The target was an acylphosphatase from Methanosarcinales.

Target sequence: MKTVQIIVTGRVQGVGFRYFTVRCANDLGLCGWVRNLPDGSVETAIQGQGEKIEEMIRLLKQGPGAANVSGLEIKEIESGSEELSGFAMRF

Starting binder sequence: SPEENARYIQYDAVADILEVVFKRLAELLREHPGAPRLVELLESLERRAESLLRRLLRGADVDEARAEARQLRREVIEAAQ

Every structure and every verdict on binding came from a computed prediction of the interface, and none was measured.

## Mutant 1

The binder's first edits were tyrosine 8 to aspartate and glutamate 19 to tyrosine, both in helix 1. Tyr8 had lain against target Gly16, Tyr19, Phe20, Arg23 and Pro64, hydrogen-bonding to Arg23. Glu19 had formed a salt bridge with target Arg18 and touched Phe91.

Against the starting baseline, predicted binding was weaker, and the edits were dropped. Asp8 paired with target Arg23 but lost Phe20 and Pro64, while the new tyrosine kept only Phe91. Either the reduced packing or the lost Arg18 salt bridge could have been responsible.

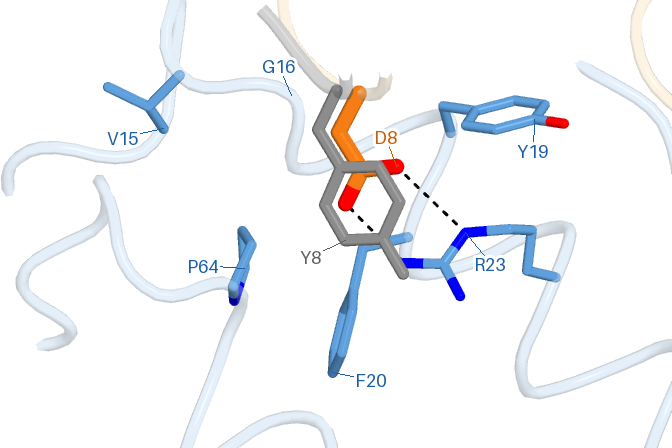
Tyrosine 8 to aspartate, with the old side chain gray, the new one orange, and target residues including Tyr19, Phe20 and Arg23 blue. Only one of the repeated predictions is pictured each time, with dashes for its possible hydrogen bonds; the description keeps to bonds found in a majority of the models.

## Mutant 2

Alanine 15 to leucine was combined with glutamate 19 to phenylalanine. From helix 1, Ala15 had touched target Met89 and Phe91, and Glu19 had engaged Arg18 and Phe91.

Engagement was predicted to be impaired, so the baseline stood. Leu15 met target Arg18 and Met89, while Phe19 retained Phe91. An aromatic ring cannot replace a carboxylate's charge, which again suggested a cost for losing the salt bridge, although leucine's bulk may have contributed.

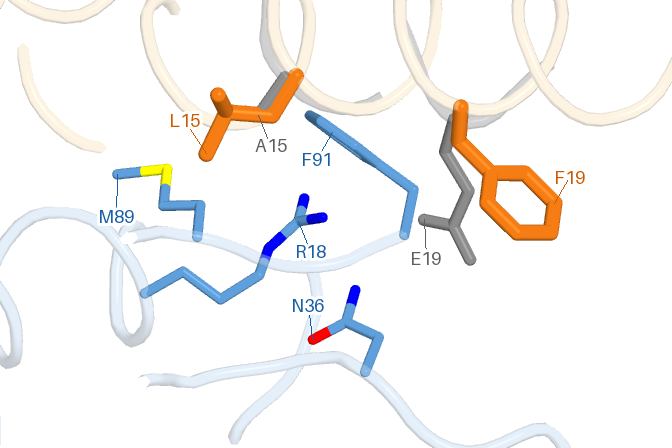
Alanine 15 to leucine and glutamate 19 to phenylalanine, with target Arg18, Met89 and Phe91.

## Mutant 3

The single edit asparagine 5 to histidine replaced a helix 1 residue that had touched target Gly65 and hydrogen-bonded to its backbone.

The computed effect on binding was about neutral, and the edit was not kept. His5 rested on target Ala66 instead, and binder Tyr11 gained contact with Met89. The hydrogen bond seemed dispensable, or else was offset by the new packing.

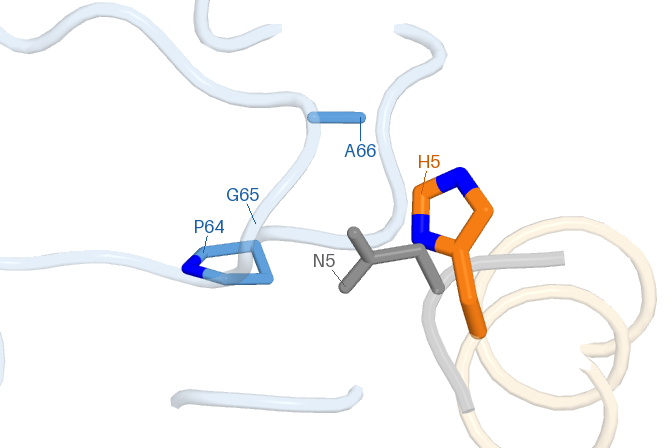
Asparagine 5 to histidine, with target Pro64, Gly65 and Ala66.

## Mutant 4

Helix 2 received arginine 47 to lysine and leucine 53 to methionine. Arg47 had made no lasting target contact, whereas Leu53 had leaned on target Met89 and Phe91.

Predicted binding moved in neither direction, leaving the baseline unchanged. Lys47 stayed off the interface and Met53 kept target Met89, but both Met53 and binder Glu19 lost Phe91. Conserving charge and hydrophobicity probably made the pair tolerable.

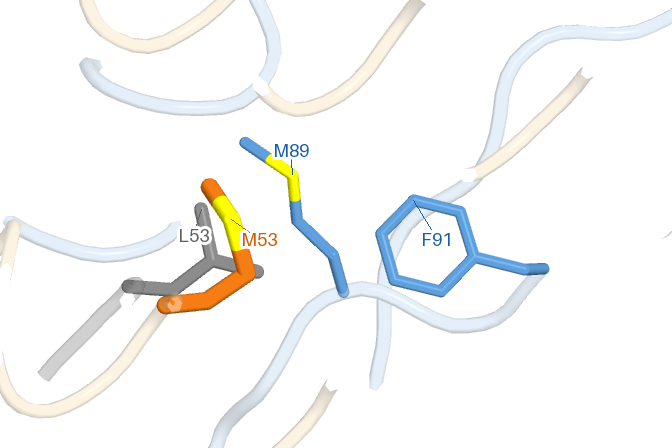
Leucine 53 to methionine, with target Met89 and Phe91.

## Mutant 5

Leucine 53 to methionine was next tried alone, at the same contact with target Met89 and Phe91.

The edit left modelled binding essentially as it was and was not adopted. The same Phe91 contacts disappeared, suggesting that this part of the interface had some latitude in how a hydrophobic side chain filled it.

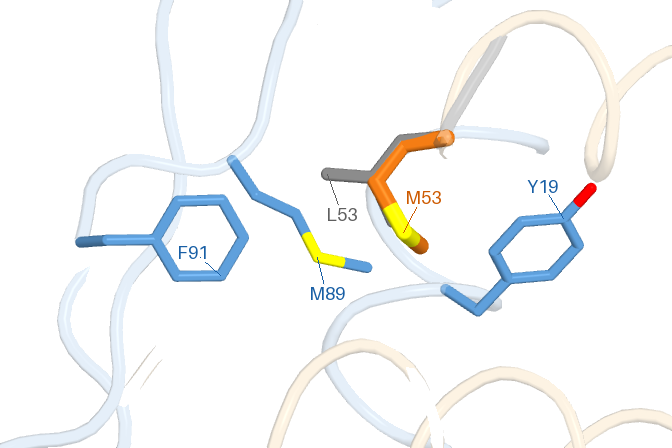
Leucine 53 to methionine, with target Tyr19, Met89 and Phe91.

## Mutant 6

Tyrosine 8 to leucine accompanied leucine 52 to valine. Tyr8 had spanned target Gly16, Tyr19, Phe20, Arg23 and Pro64, while Leu52, in helix 2, had no persistent partner on the target.

Relative to the baseline, predicted binding was stronger, and this mutant became the new baseline. Leu8 touched only target Tyr19, Val52 made no steady contact, and binder Asp12 gained a hydrogen bond to the Gly14 backbone. A smaller residue 8 may have let helix 1 settle against that target loop, but neither edit was tested alone.

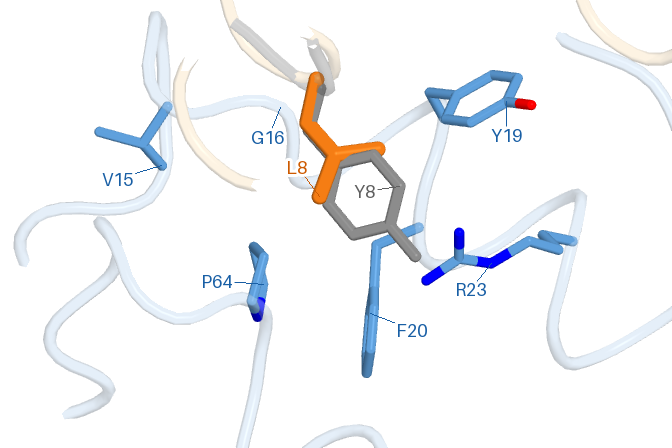
Tyrosine 8 to leucine, with target Gly16, Tyr19, Phe20 and Arg23.

## Mutant 7

The edits were asparagine 5 to tyrosine and alanine 15 to serine. Asn5 had bonded to the target's Gly65 backbone, and Ala15 had sat against Met89 and Phe91.

With these edits, engagement was expected to be severely impaired, and both were discarded. The binder could not be placed reliably, so no contacts explained the result. A bulky ring beside the loop or a hydroxyl against a nonpolar patch might have been at fault.

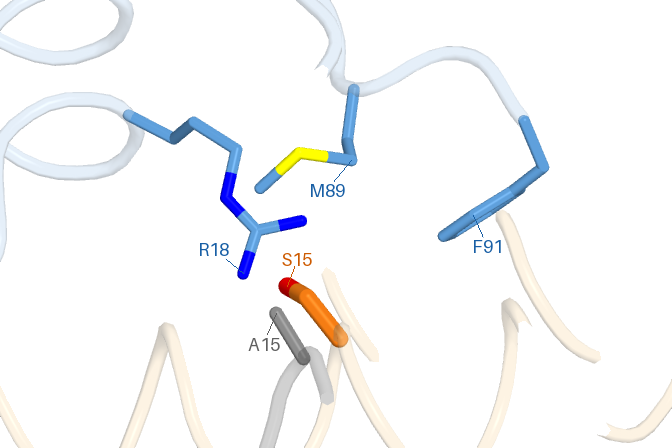
Alanine 15 to serine, with target Arg18, Met89 and Phe91.

## Mutant 8

Lysine 23 to histidine altered a helix 1 position that had lacked any stable contact with the target.

The prediction for binding was roughly neutral, and the baseline was retained. His23 only grazed target Phe91, probably too lightly to matter.

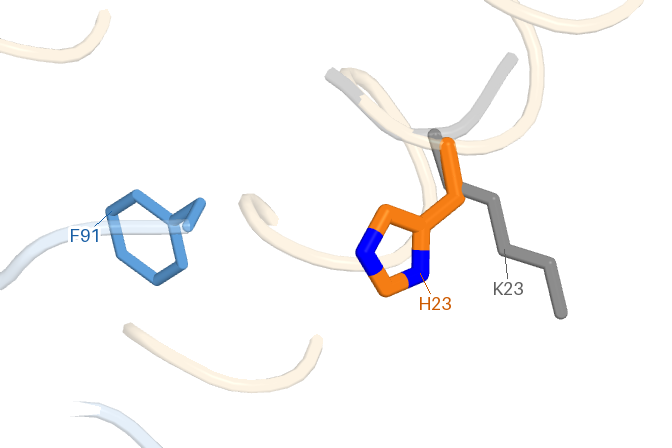
Lysine 23 to histidine, with target Phe91.

## Mutant 9

Aspartate 12 to valine was paired with glutamate 19 to lysine. Asp12, in helix 1, had hydrogen-bonded to the backbone of target Gly14, Val15 and Gly16, and both acids had formed salt bridges with Arg18.

Predicted binding went sharply downward, and the edits were rejected. No dependable arrangement of the complex emerged. Valine's side chain cannot accept hydrogen bonds and lysine would repel arginine, so the pair plausibly dismantled a polar anchor.

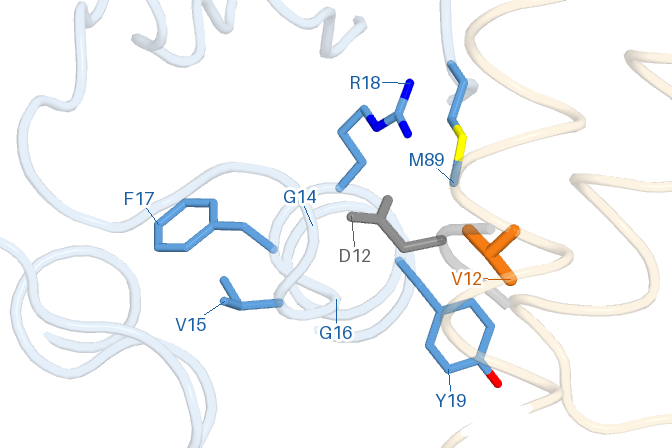
Aspartate 12 to valine, laid onto the baseline's pose, with the target's Gly14 to Tyr19 segment.

## Mutant 10

This mutant carried asparagine 5 to arginine and leucine 57 to arginine. Asn5 had bonded to target Gly65, and Leu57, in helix 2, had nestled against Tyr19 and Val22.

The pair greatly weakened predicted binding and was not kept. The binder's position was too uncertain to assign contacts. Added positive charge near an arginine-bearing surface and the loss of a hydrophobic contact were both possible causes.

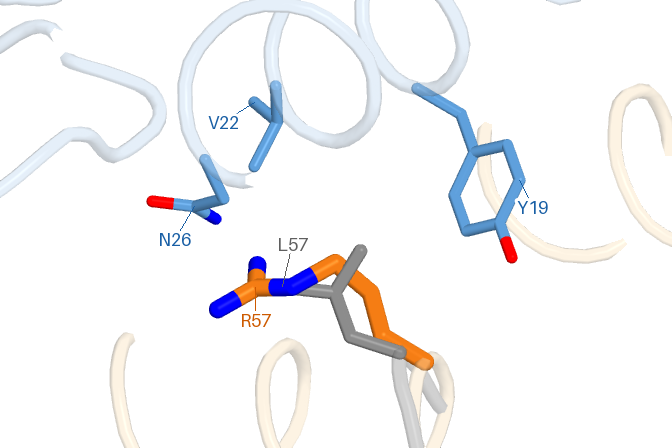
Leucine 57 to arginine, with target Tyr19, Val22 and Asn26.

## Mutant 11

Aspartate 12 to histidine came with alanine 15 to tyrosine. Asp12 had held the target's Gly14 to Gly16 loop and Arg18, while Ala15 had faced Met89 and Phe91.

Computed binding was far weaker than for the baseline, which remained in place. No trustworthy model of the complex resulted. Histidine presumably could not stand in for the carboxylate, and tyrosine may have crowded a space suited to alanine.

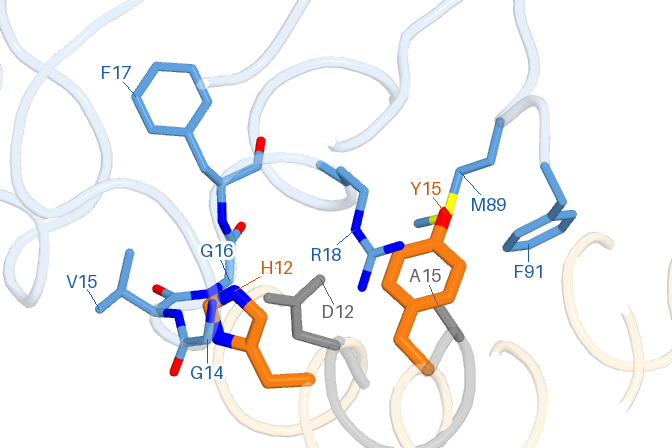
Aspartate 12 to histidine and alanine 15 to tyrosine, laid onto the baseline's pose, with target Gly14 to Arg18, Met89 and Phe91.

## Mutant 12

Asparagine 5 to glutamine was joined by glutamate 19 to valine. Asn5 had bonded to target Gly65, and Glu19 had contacted Arg18 and Phe91.

Engagement was predicted to be heavily impaired, and neither edit was retained. Gln5 bonded to the target's Val15 and Gly65 backbones, and binder Asp12 exchanged its Gly14 bond for bonds to Phe17 and Arg18. Val19 still touched target Phe91 but offered Arg18 no charge. That loss, shared by every replacement of Glu19, was a likely contributor.

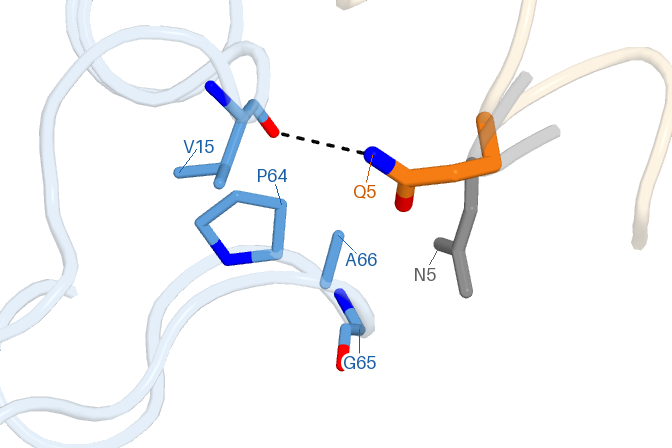
Asparagine 5 to glutamine, with target Val15, Gly65 and Ala66.

## Mutant 13

Helix 1 received asparagine 5 to aspartate and tyrosine 11 to aspartate. Asn5 had bonded to target Gly65, and Tyr11 had rested on target Tyr19.

The computed effect on binding was favorable, and both edits entered the baseline. Asp5 kept the Gly65 bond, while Asp11 still touched Tyr19 and took over the salt bridge to target Arg23 from binder Glu4. Binder Leu8 gained target Phe20 and the Leu53 backbone bonded to Tyr19, although Asp12 lost its Gly16 bond. Better charge complementarity was a plausible reason, but the edits were not separated.

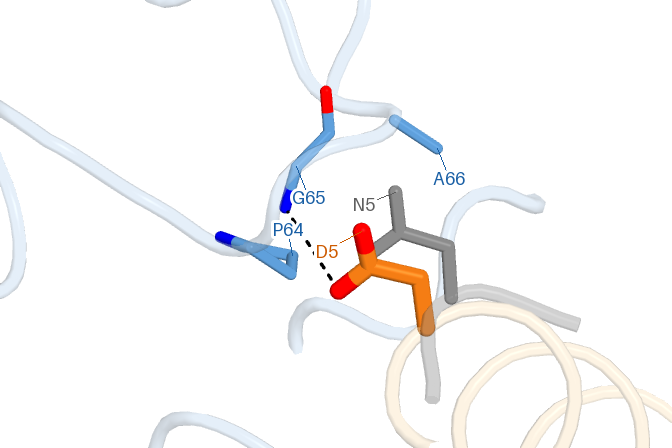
Asparagine 5 to aspartate, with target Pro64, Gly65 and Ala66.

## Mutant 14

Arginine 70 to glutamate reversed a charge in helix 3, at a position with no regular target contact.

The edit strengthened predicted binding and was carried forward. Glu70 also lay away from the target, yet binder Asp12 gained packing against target Gly14 and hydrogen bonds to the Val15 and Gly16 backbones. No direct contact explained the gain, which may have reflected long-range electrostatics or a small shift of the helices.

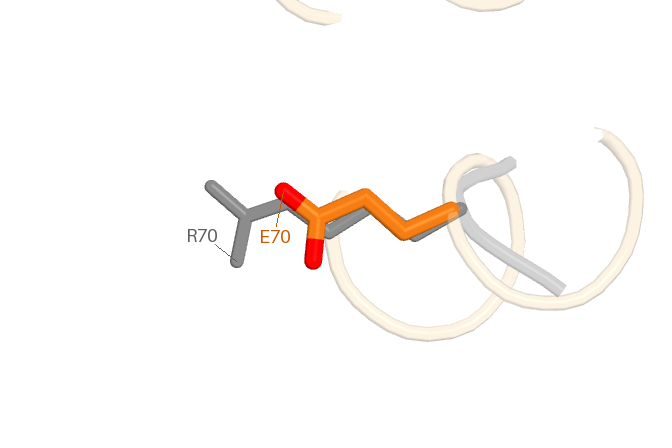
Arginine 70 to glutamate, with no target residue near enough to be drawn.

## Mutant 15

Valine 52 to leucine and leucine 57 to arginine both fell in helix 2. Val52 had been off the interface, whereas Leu57 had covered target Tyr19, Val22 and Arg23.

Modelled binding fell steeply, and the baseline stood. Leu52 made no steady contact. Arg57 kept target Val22 and hydrogen-bonded to Asn26 and the Phe87 backbone, but lost Tyr19 and Arg23. Binder Asp11 also lost its salt bridge. Both mutants containing Arg57 fared badly, suggesting that this site preferred a hydrophobic residue, although each had a second edit.

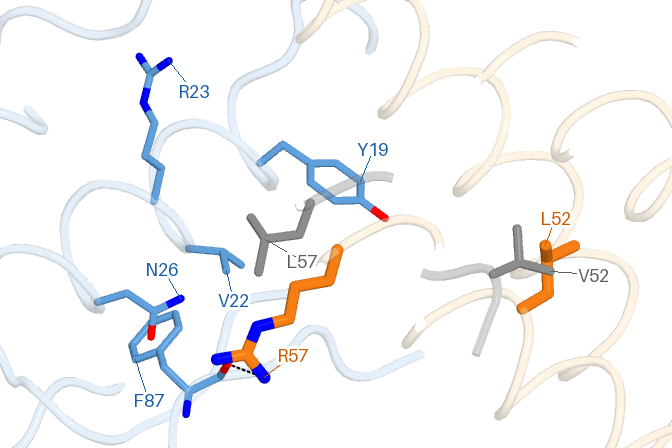
Leucine 57 to arginine and valine 52 to leucine, with target Tyr19, Val22, Arg23, Asn26 and Phe87.

## Mutant 16

Leucine 8 to tyrosine was combined with leucine 53 to proline. Leu8 had touched target Tyr19 and Phe20, while Leu53 had met Phe91 and bonded through its backbone to Tyr19.

Beside the baseline, predicted binding was much weaker, and the edits were dropped. Tyr8 kept leucine's partners and added target Gly16, but Pro53 scarcely reached Tyr19, and the salt bridge from binder Asp11 disappeared. Proline probably distorted helix 2, though the restored tyrosine may also have cost something.

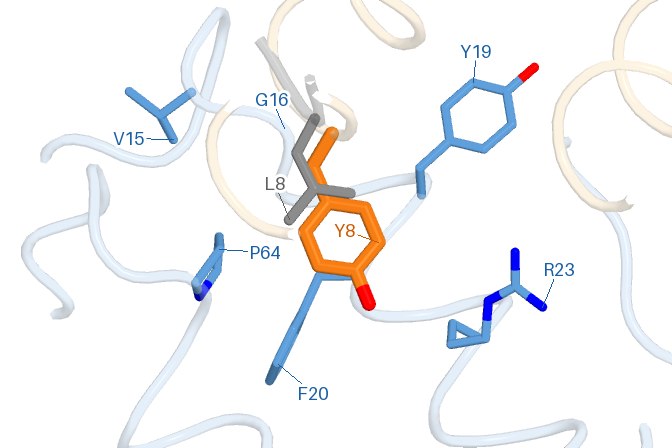
Leucine 8 to tyrosine, with target Gly16, Tyr19, Phe20 and Arg23.

## Mutant 17

The edits were leucine 8 to lysine and aspartate 16 to tyrosine, both in helix 1. Leu8 had lain on target Tyr19 and Phe20, and Asp16 had formed a salt bridge with Arg18.

Engagement was expected to be greatly impaired, and the baseline was kept. No reliable binding geometry was found. The pair put a cation beside the target's aromatic patch and Arg23 and removed a partner of Arg18, either of which might have been responsible.

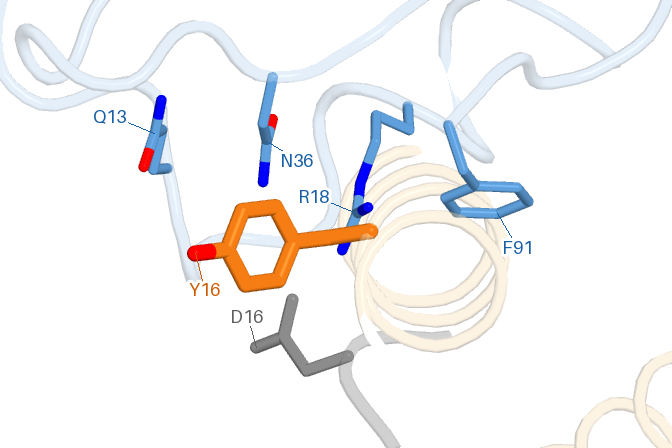
Aspartate 16 to tyrosine, laid onto the baseline's pose, with target Gln13, Arg18, Asn36 and Phe91.

## The resulting design

The best design was mutant 14, whose predicted binding was far better than that of the starting binder. It carried asparagine 5 to aspartate, tyrosine 8 to leucine, tyrosine 11 to aspartate, leucine 52 to valine and arginine 70 to glutamate.

Final binder sequence: SPEEDARLIQDDAVADILEVVFKRLAELLREHPGAPRLVELLESLERRAESVLRRLLRGADVDEARAEAEQLRREVIEAAQ

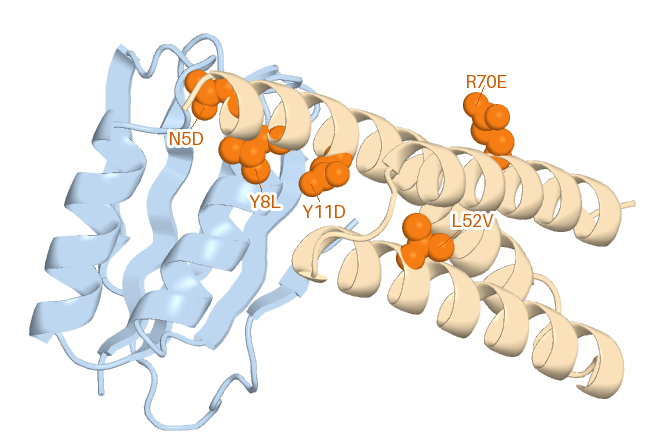
The final complex, with the target pale blue, the binder pale orange and the side chains that differ from the start as orange spheres.

The predictions favored an acidic face on binder helix 1. At its center, Asp12 bonded to the target's Gly14 to Gly16 backbone and joined Asp16 and Glu19 around target Arg18. Binder Asp11 paired with target Arg23, and Asp5 reached the Gly65 backbone. Extra negative charge was also favored away from the interface, at binder position 70.

Around these acids, the predictions favored nonpolar side chains. Binder Leu8, Leu56 and Leu57 surrounded target Tyr19, Ile9 met target Val15 and Ala66, the small Ala15 sat against target Met89, and Phe22 and Leu53 covered target Phe91. Methionine was tolerated at binder position 53.

The predictions disfavored designs that removed the binder's acids at 12, 16 or 19, enlarged Ala15, introduced arginine at 5 or 57 or lysine at 8, or placed proline at 53. Each of these edits was seen only alongside another, so their individual costs remained inferences.